User: The target is an FeS cluster biogenesis domain-containing protein from Paucilactobacillus suebicus.

Target sequence: MVKMKLTVSKEAAKYIENHLNHPNQKLLLSYDDGVGPFSKVGVCSLDTAFQIIAVSKELPTPDYDAKLESNIGEFEYKAYSKAYLGENLRLDLNEKYKTLSLSSEEETLDSSIVLLDLTGNTEEFV

Starting nanobody, numbered sequentially: QVQLVESGGGLVQAGGSLRLSCAASERISDFYAMGWFRQAPGKEREFVAAIKIVIDSTDYADSVKGRFTISRDNNKNTISLQMNSLKPEDTAVYYCAANKRLFSSVRSEYYDHWGQGTQVTVSS

Folding the sequences together gives this model.
Amino acid sequence: MVKMKLTVSKEAAKYIENHLNHPNQKLLLSYDDGVGPFSKVGVCSLDTAFQIIAVSKELPTPDYDAKLESNIGEFEYKAYSKAYLGENLRLDLNEKYKTLSLSSEEETLDSSIVLLDLTGNTEEFV
Amino acid sequence: QVQLVESGGGLVQAGGSLRLSCAASERISDFYAMGWFRQAPGKEREFVAAIKIVIDSTDYADSVKGRFTISRDNNKNTISLQMNSLKPEDTAVYYCAANKRLFSSVRSEYYDHWGQGTQVTVSS
Repeated sequence: MVKMKLTVSKEAAKYIENHLNHPNQKLLLSYDDGVGPFSKVGVCSLDTAFQIIAVSKELPTPDYDAKLESNIGEFEYKAYSKAYLGENLRLDLNEKYKTLSLSSEEETLDSSIVLLDLTGNTEEFV
Repeated sequence: QVQLVESGGGLVQAGGSLRLSCAASERISDFYAMGWFRQAPGKEREFVAAIKIVIDSTDYADSVKGRFTISRDNNKNTISLQMNSLKPEDTAVYYCAANKRLFSSVRSEYYDHWGQGTQVTVSS
């Protein structure tokens, strides 16, 4: 089975580093379909809600039970959300609007990803 | 497992030049950042220079700006440190380091892979 991989563009990597450059972070790729107990955290997506969330490396994230390799390091994600992803993912920056977009080989999955830094949060994520 | 091997150290007179190389056991494009640190006897290891491979940017310690230049050679899987206008204060063991994750390139605790070091001695 082909392993999932995320490729982050040079421009997207710069954007993320400028907003999330903390020494003890881990990154989550979080699917939020607009339902459930955690769908309300600052999300303003049109059709689907993927978020990139930075949290403390030590924070337990038991529901983020799968790992996604990338050229900027590892992301944790919820294994059930694999159905909404693909095997060869890209994260790009729209320079005009300063928005991150996630795509697969076949389609754009989210054209305006929310980038959240919750590194100070000590509550468990579910 | 990643291996990093430094070369090019030696003895040089003050005002002279030296070029260090670091060979990696895998493609350097697999790393987010690579860099150089140094440690003089009785001192803590300190940052010298780094290159963030993914975003193609460089950082230098203030003490070496304008004198040292970090570069990469993707074909040889190496990074290099050109050291000019060397001073006795530059005497140290120089270490190559690399990491695969997006975060600070100047802090040694965020580098996952280290070489064994090469001695640079600058005589007056």

Expert: All structures and effects on binding here are computational predictions, not measurements.

User: What does L102W/Y110L do in the nanobody's CDR3?

Expert: It is predicted to be strongly deleterious. Binder L102 rests against target I16, E17 and I72, sharing a backbone hydrogen bond with I72, while binder Y110 lies on target P23. The variant has no reliable pose. Tryptophan may be too bulky, but either swap could be responsible.

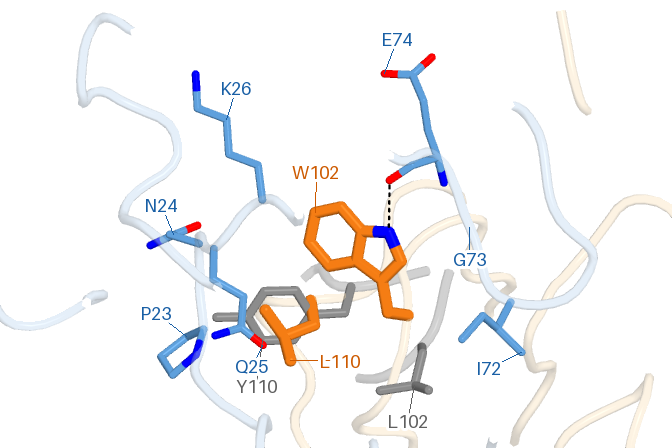
L102W/Y110L near target P23 and I72, with old side chains gray, new ones orange and target residues blue. Dashes in these pictures mark polar contacts in a single prediction; the discussion ignores those that don't recur across predictions.

User: And L102A/Y110D?

Expert: This is predicted to impair binding, and its placement is uncertain. Alanine removes most of leucine's hydrophobic surface and aspartate replaces the ring against target P23 with a charge, so lost packing is a plausible cause.

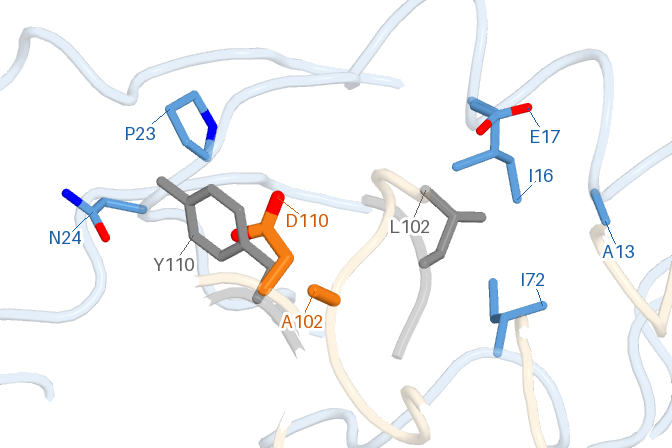
L102A/Y110D overlaid on the parent's pose, near target I16, P23 and I72.

User: What about I55A/L102F?

Expert: It scores far below the parent, still the starting design, and yields no dependable pose. In CDR2, I55 covers target helix residues A13 and K14. Alanine may leave them exposed, and phenylalanine may suit position 102 poorly.

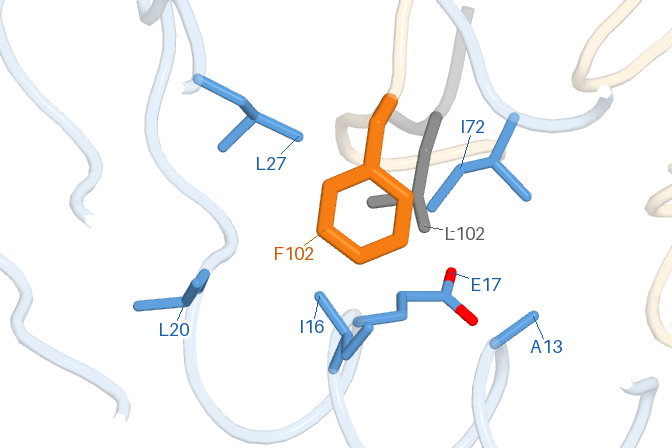
L102F among target I16, E17, L20 and I72.

User: How does Y32H/I55T/Y110E fare?

Expert: It is predicted to be deleterious. In CDR1, Y32 hydrogen-bonds to target E17 and leans on target I72. The shorter histidine may miss that bond, and the other swaps make packing residues more polar, but no trustworthy pose confirms this.

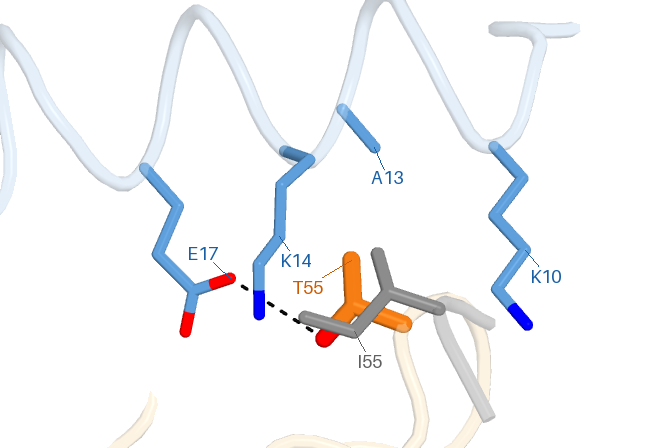
I55T beside target A13 and K14.

User: What happens with L102I/F103S?

Expert: It is predicted to improve binding and becomes the parent. Binder I102 keeps leucine's contacts, including the backbone bond, and adds target A13. Binder S103 gives up phenylalanine's contact with target Q25 and only grazes target E17. Isoleucine's branching may fit better, or a smaller neighbour may help the loop settle.

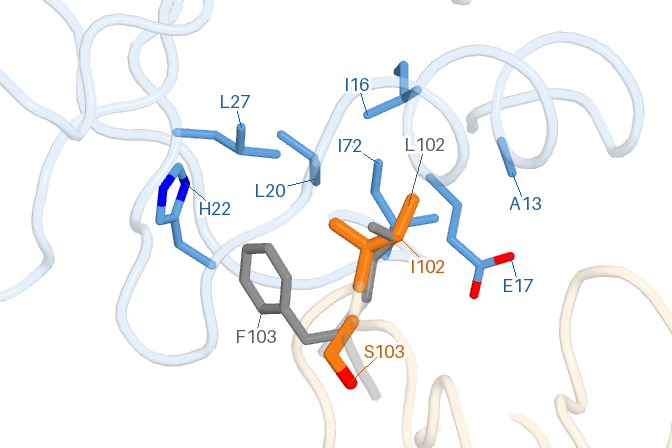
L102I/F103S near target A13, I16, E17 and I72.

User: And Y32H/S103Y/Y110V?

Expert: This step scores far below the new parent, with no reliable placement. It alters the tyrosine bonded to target E17, restores bulk at binder position 103 and removes the ring against target H22 and P23. Any of these could contribute.

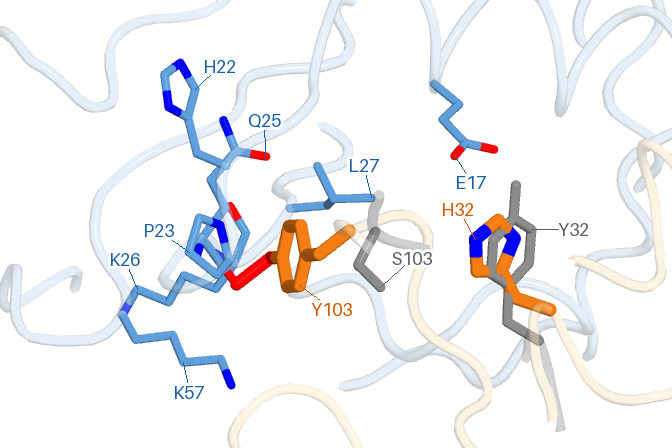
S103Y and Y32H with target E17, P23 and Q25.

User: What does I102T/E109Q do?

Expert: It is predicted to impair binding severely, leaving the pose unresolved. Threonine branches like isoleucine but is smaller and polar, probably a poor match for target I16 and I72. Binder E109 contacts target P23, so that swap may matter too.

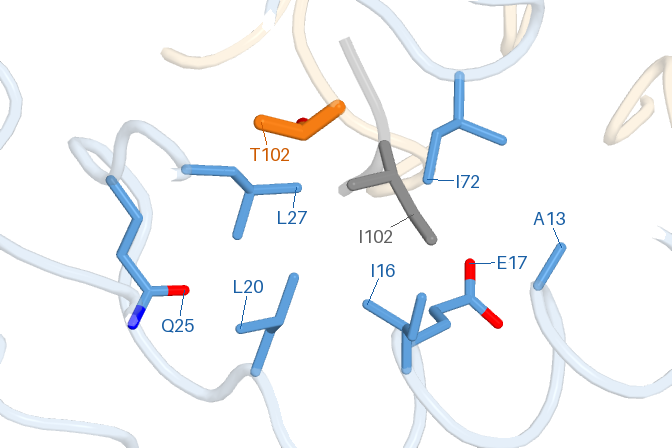
I102T overlaid on the parent's pose, near target I16 and I72.

User: How about S29D/I55L?

Expert: The pair is predicted to be beneficial and is carried forward. Binder L55 keeps target A13 and K14 and also reaches K10. In CDR1, D29 brushes target N71, where serine had no stable partner. Binder V54 and S104 gain packing on target A13 and E17 respectively, although binder R27 nears the similarly charged target K5. Closer seating along the helix may explain the gain.

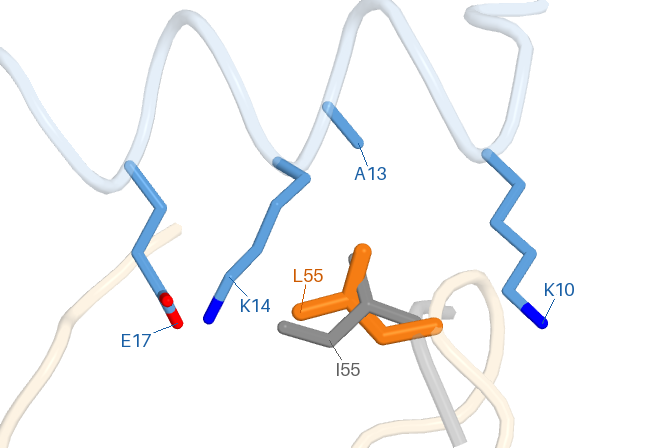
I55L beside target K10, A13 and K14.

User: What about F31Y/S103D?

Expert: It scores far below the parent. Binder residue 31 loses its faint touch on target N71, and D103 only skims target E17, H22, P23 and N24. Binder V54 and L55 also lose target A13 and K10 respectively. Repulsion between the aspartate and target E17 is possible, though such light contacts hardly explain the drop.

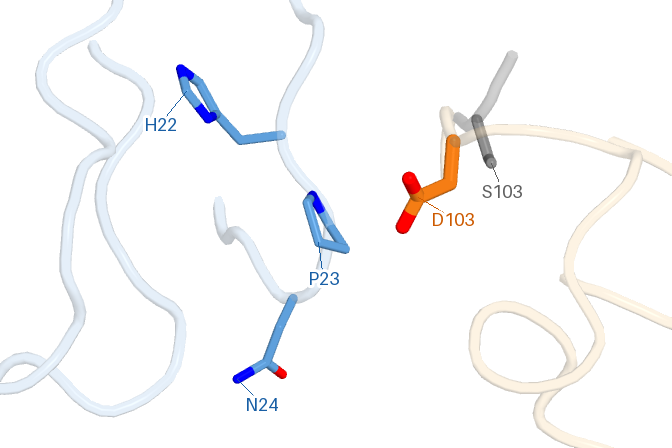
S103D near target H22, P23 and N24.

User: And Y32K/V54H?

Expert: This is predicted to be strongly deleterious, and no convincing pose emerges. Lysine could in principle pair with target E17, but it lacks the ring that meets target I72. Histidine puts a larger, polar group where valine meets the small, nonpolar target A13.

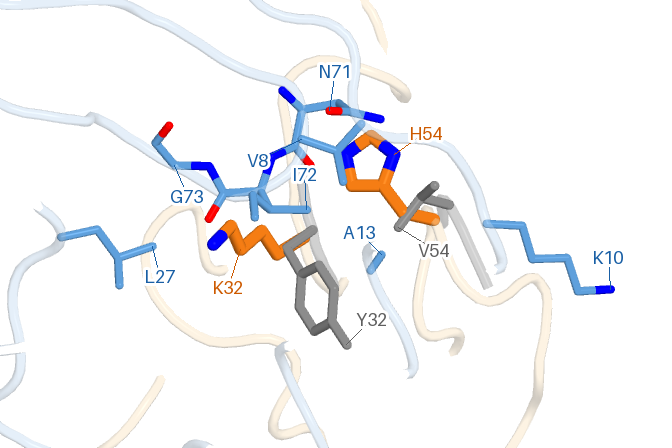
Y32K/V54H overlaid on the parent's pose, near target A13 and I72.

User: What does I102K/S103R do?

Expert: Predicted binding is greatly impaired. The variant cannot be placed reliably, but burying lysine's charge against target I16 and I72 would probably be costly, even with acidic E17 nearby. Arginine may also crowd the loop.

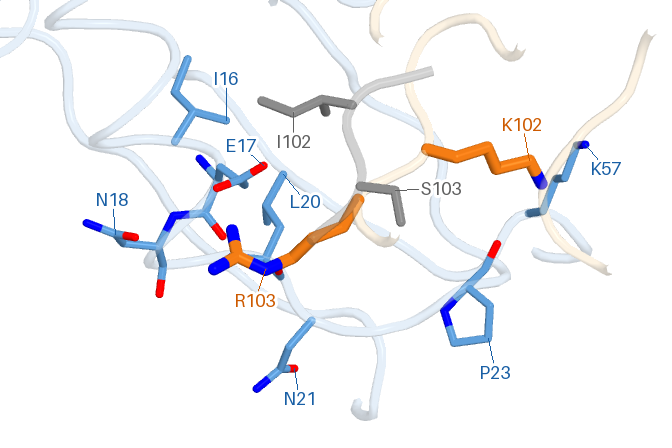
I102K/S103R overlaid on the parent's pose, near target I16, E17 and L20.

User: How does D56E/N99R/R101Q fare?

Expert: It scores above the parent and replaces it. In CDR2, the longer E56 forms a salt bridge to target K10 that aspartate did not make. In CDR3, R101 bonded to the backbone of target P23 but sat near the positive target K57. Q101 sheds that charge, rests on target G73 and bonds to the backbone of target E74. Binder R99 only grazes target P23.

Nearby, binder S103 gains a hydrogen bond to the P23 backbone, and binder S105 settles against that proline. Binder I102 trades target A13 for L20, while binder L55 lets go of target K10. Better charge matching is a reasonable explanation, though no swap is isolated.

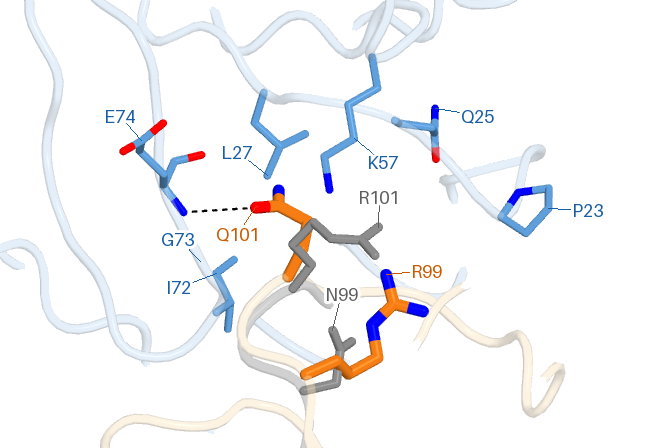
R101Q and N99R with target P23, K57, G73 and E74.

User: And D30S/R107N?

Expert: This step is predicted to be neutral, so the parent stays. Binder D30 loses only a marginal contact with target K5, and position 107 has no lasting contact before or after, which fits the lack of effect.

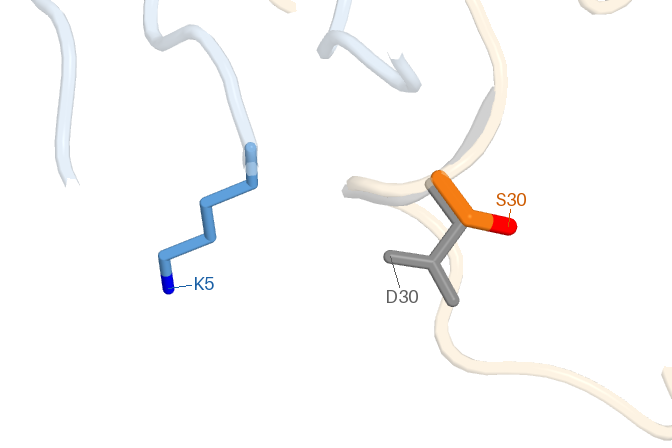
D30S near target K5.

User: What happens with V54W/Y110F?

Expert: It is predicted to impair binding. Binder W54 spreads from target A13 onto S9, K10, N71 and I72, while binder F110 keeps target P23 and exchanges N24 for N21 and H22. But the pose shifts: despite further new contacts, binder E56 loses its salt bridge, L55 leaves target A13, and K100 loses its backbone bond to target G73. The added packing apparently cannot repay those losses.

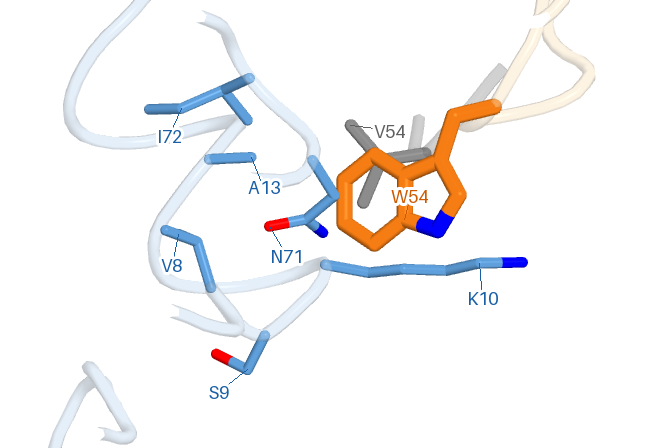
V54W among target S9, K10, A13, N71 and I72.

User: What about L55W/E56R?

Expert: It scores far below the parent and lacks a credible pose. Arginine would turn the attraction to target K10 into repulsion, and tryptophan may be too large to lie along target A13 and K14.

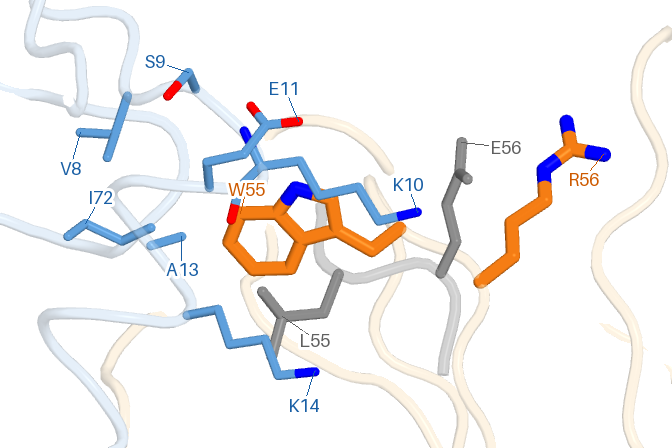
L55W/E56R overlaid on the parent's pose, near target K10, A13 and K14.

User: And L55I/R99N/I102F?

Expert: The combination is predicted to be strongly deleterious. Binder F102 keeps isoleucine's contacts and adds target L27, binder I55 adds target E17, and binder N99 loses a light touch on target P23. Although some packing appears elsewhere, binder Y32 and S103 lose their hydrogen bonds, and V54 leaves target A13. The ring may wedge in at its neighbours' expense, but the two reversions could contribute.

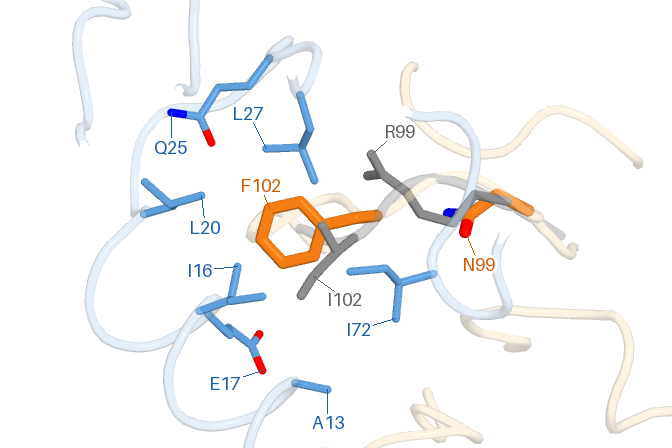
I102F and R99N with target I16, L20, L27 and I72.

User: What does Y32W/K52F/S104V do?

Expert: It is predicted to impair binding sharply. All three parent residues meet target E17: Y32 by a hydrogen bond, K52 in CDR2 by a salt bridge, and S104 by packing. The pose is uncertain, but the more hydrophobic replacements probably deprive that carboxylate of its partners.

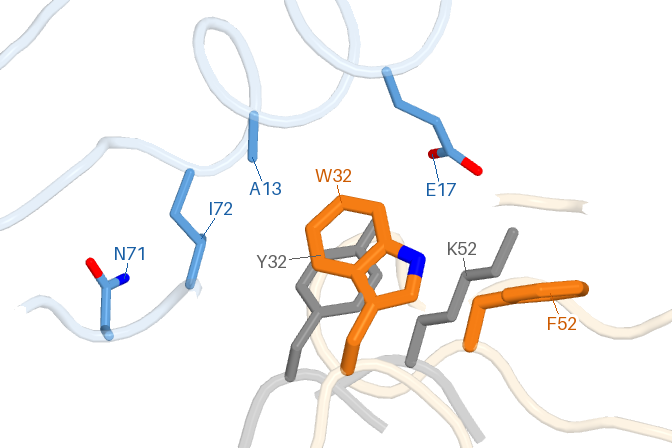
Y32W and K52F near target E17 and I72.

User: Which design comes out best?

Expert: The design from step 12 scores far above the start and has a confidently predicted interface. It carries S29D/I55L/D56E/N99R/R101Q/L102I/F103S.

Its sequence: QVQLVESGGGLVQAGGSLRLSCAASERIDDFYAMGWFRQAPGKEREFVAAIKIVLESTDYADSVKGRFTISRDNNKNTISLQMNSLKPEDTAVYYCAARKQISSSVRSEYYDHWGQGTQVTVSS

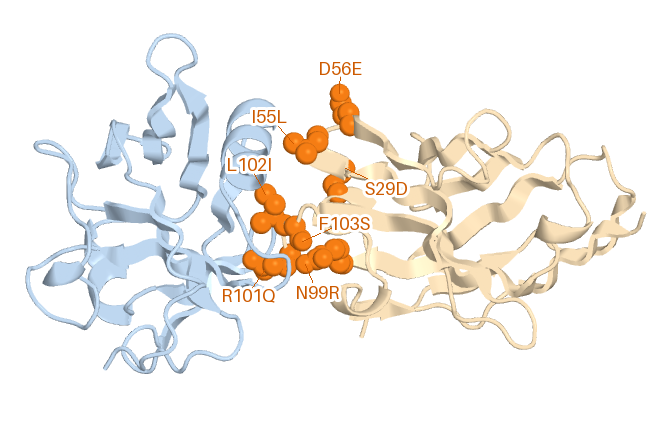
The final complex, with the target pale blue, the binder pale orange and side chains that differ from the start as orange spheres.

User: What does this target want from a binder?

Expert: The predictions favor a medium-sized aliphatic residue at binder position 102, with isoleucine against target I16, E17, L20 and I72. Backbone bonds from binder 100 and 102 to target G73 and I72 hold that loop, while binder Y32 and K52 give target E17 its polar partners.

Along the target helix, they favor modest hydrophobic residues at binder 54 and 55, and glutamate at 56 to reach target K10. In CDR3, they favor neutral glutamine at 101, small serine at 103 and tyrosine at 110 against target P23.

They disfavor aromatic, tiny or polar residues at 102, bulk at 54 and 55, bulk or charge at 103, positive charge at 56, and replacing Y32, K52 or Y110. Because the swaps come in groups, each preference is an inference. Extra packing does not appear to help when it costs existing hydrogen bonds or salt bridges.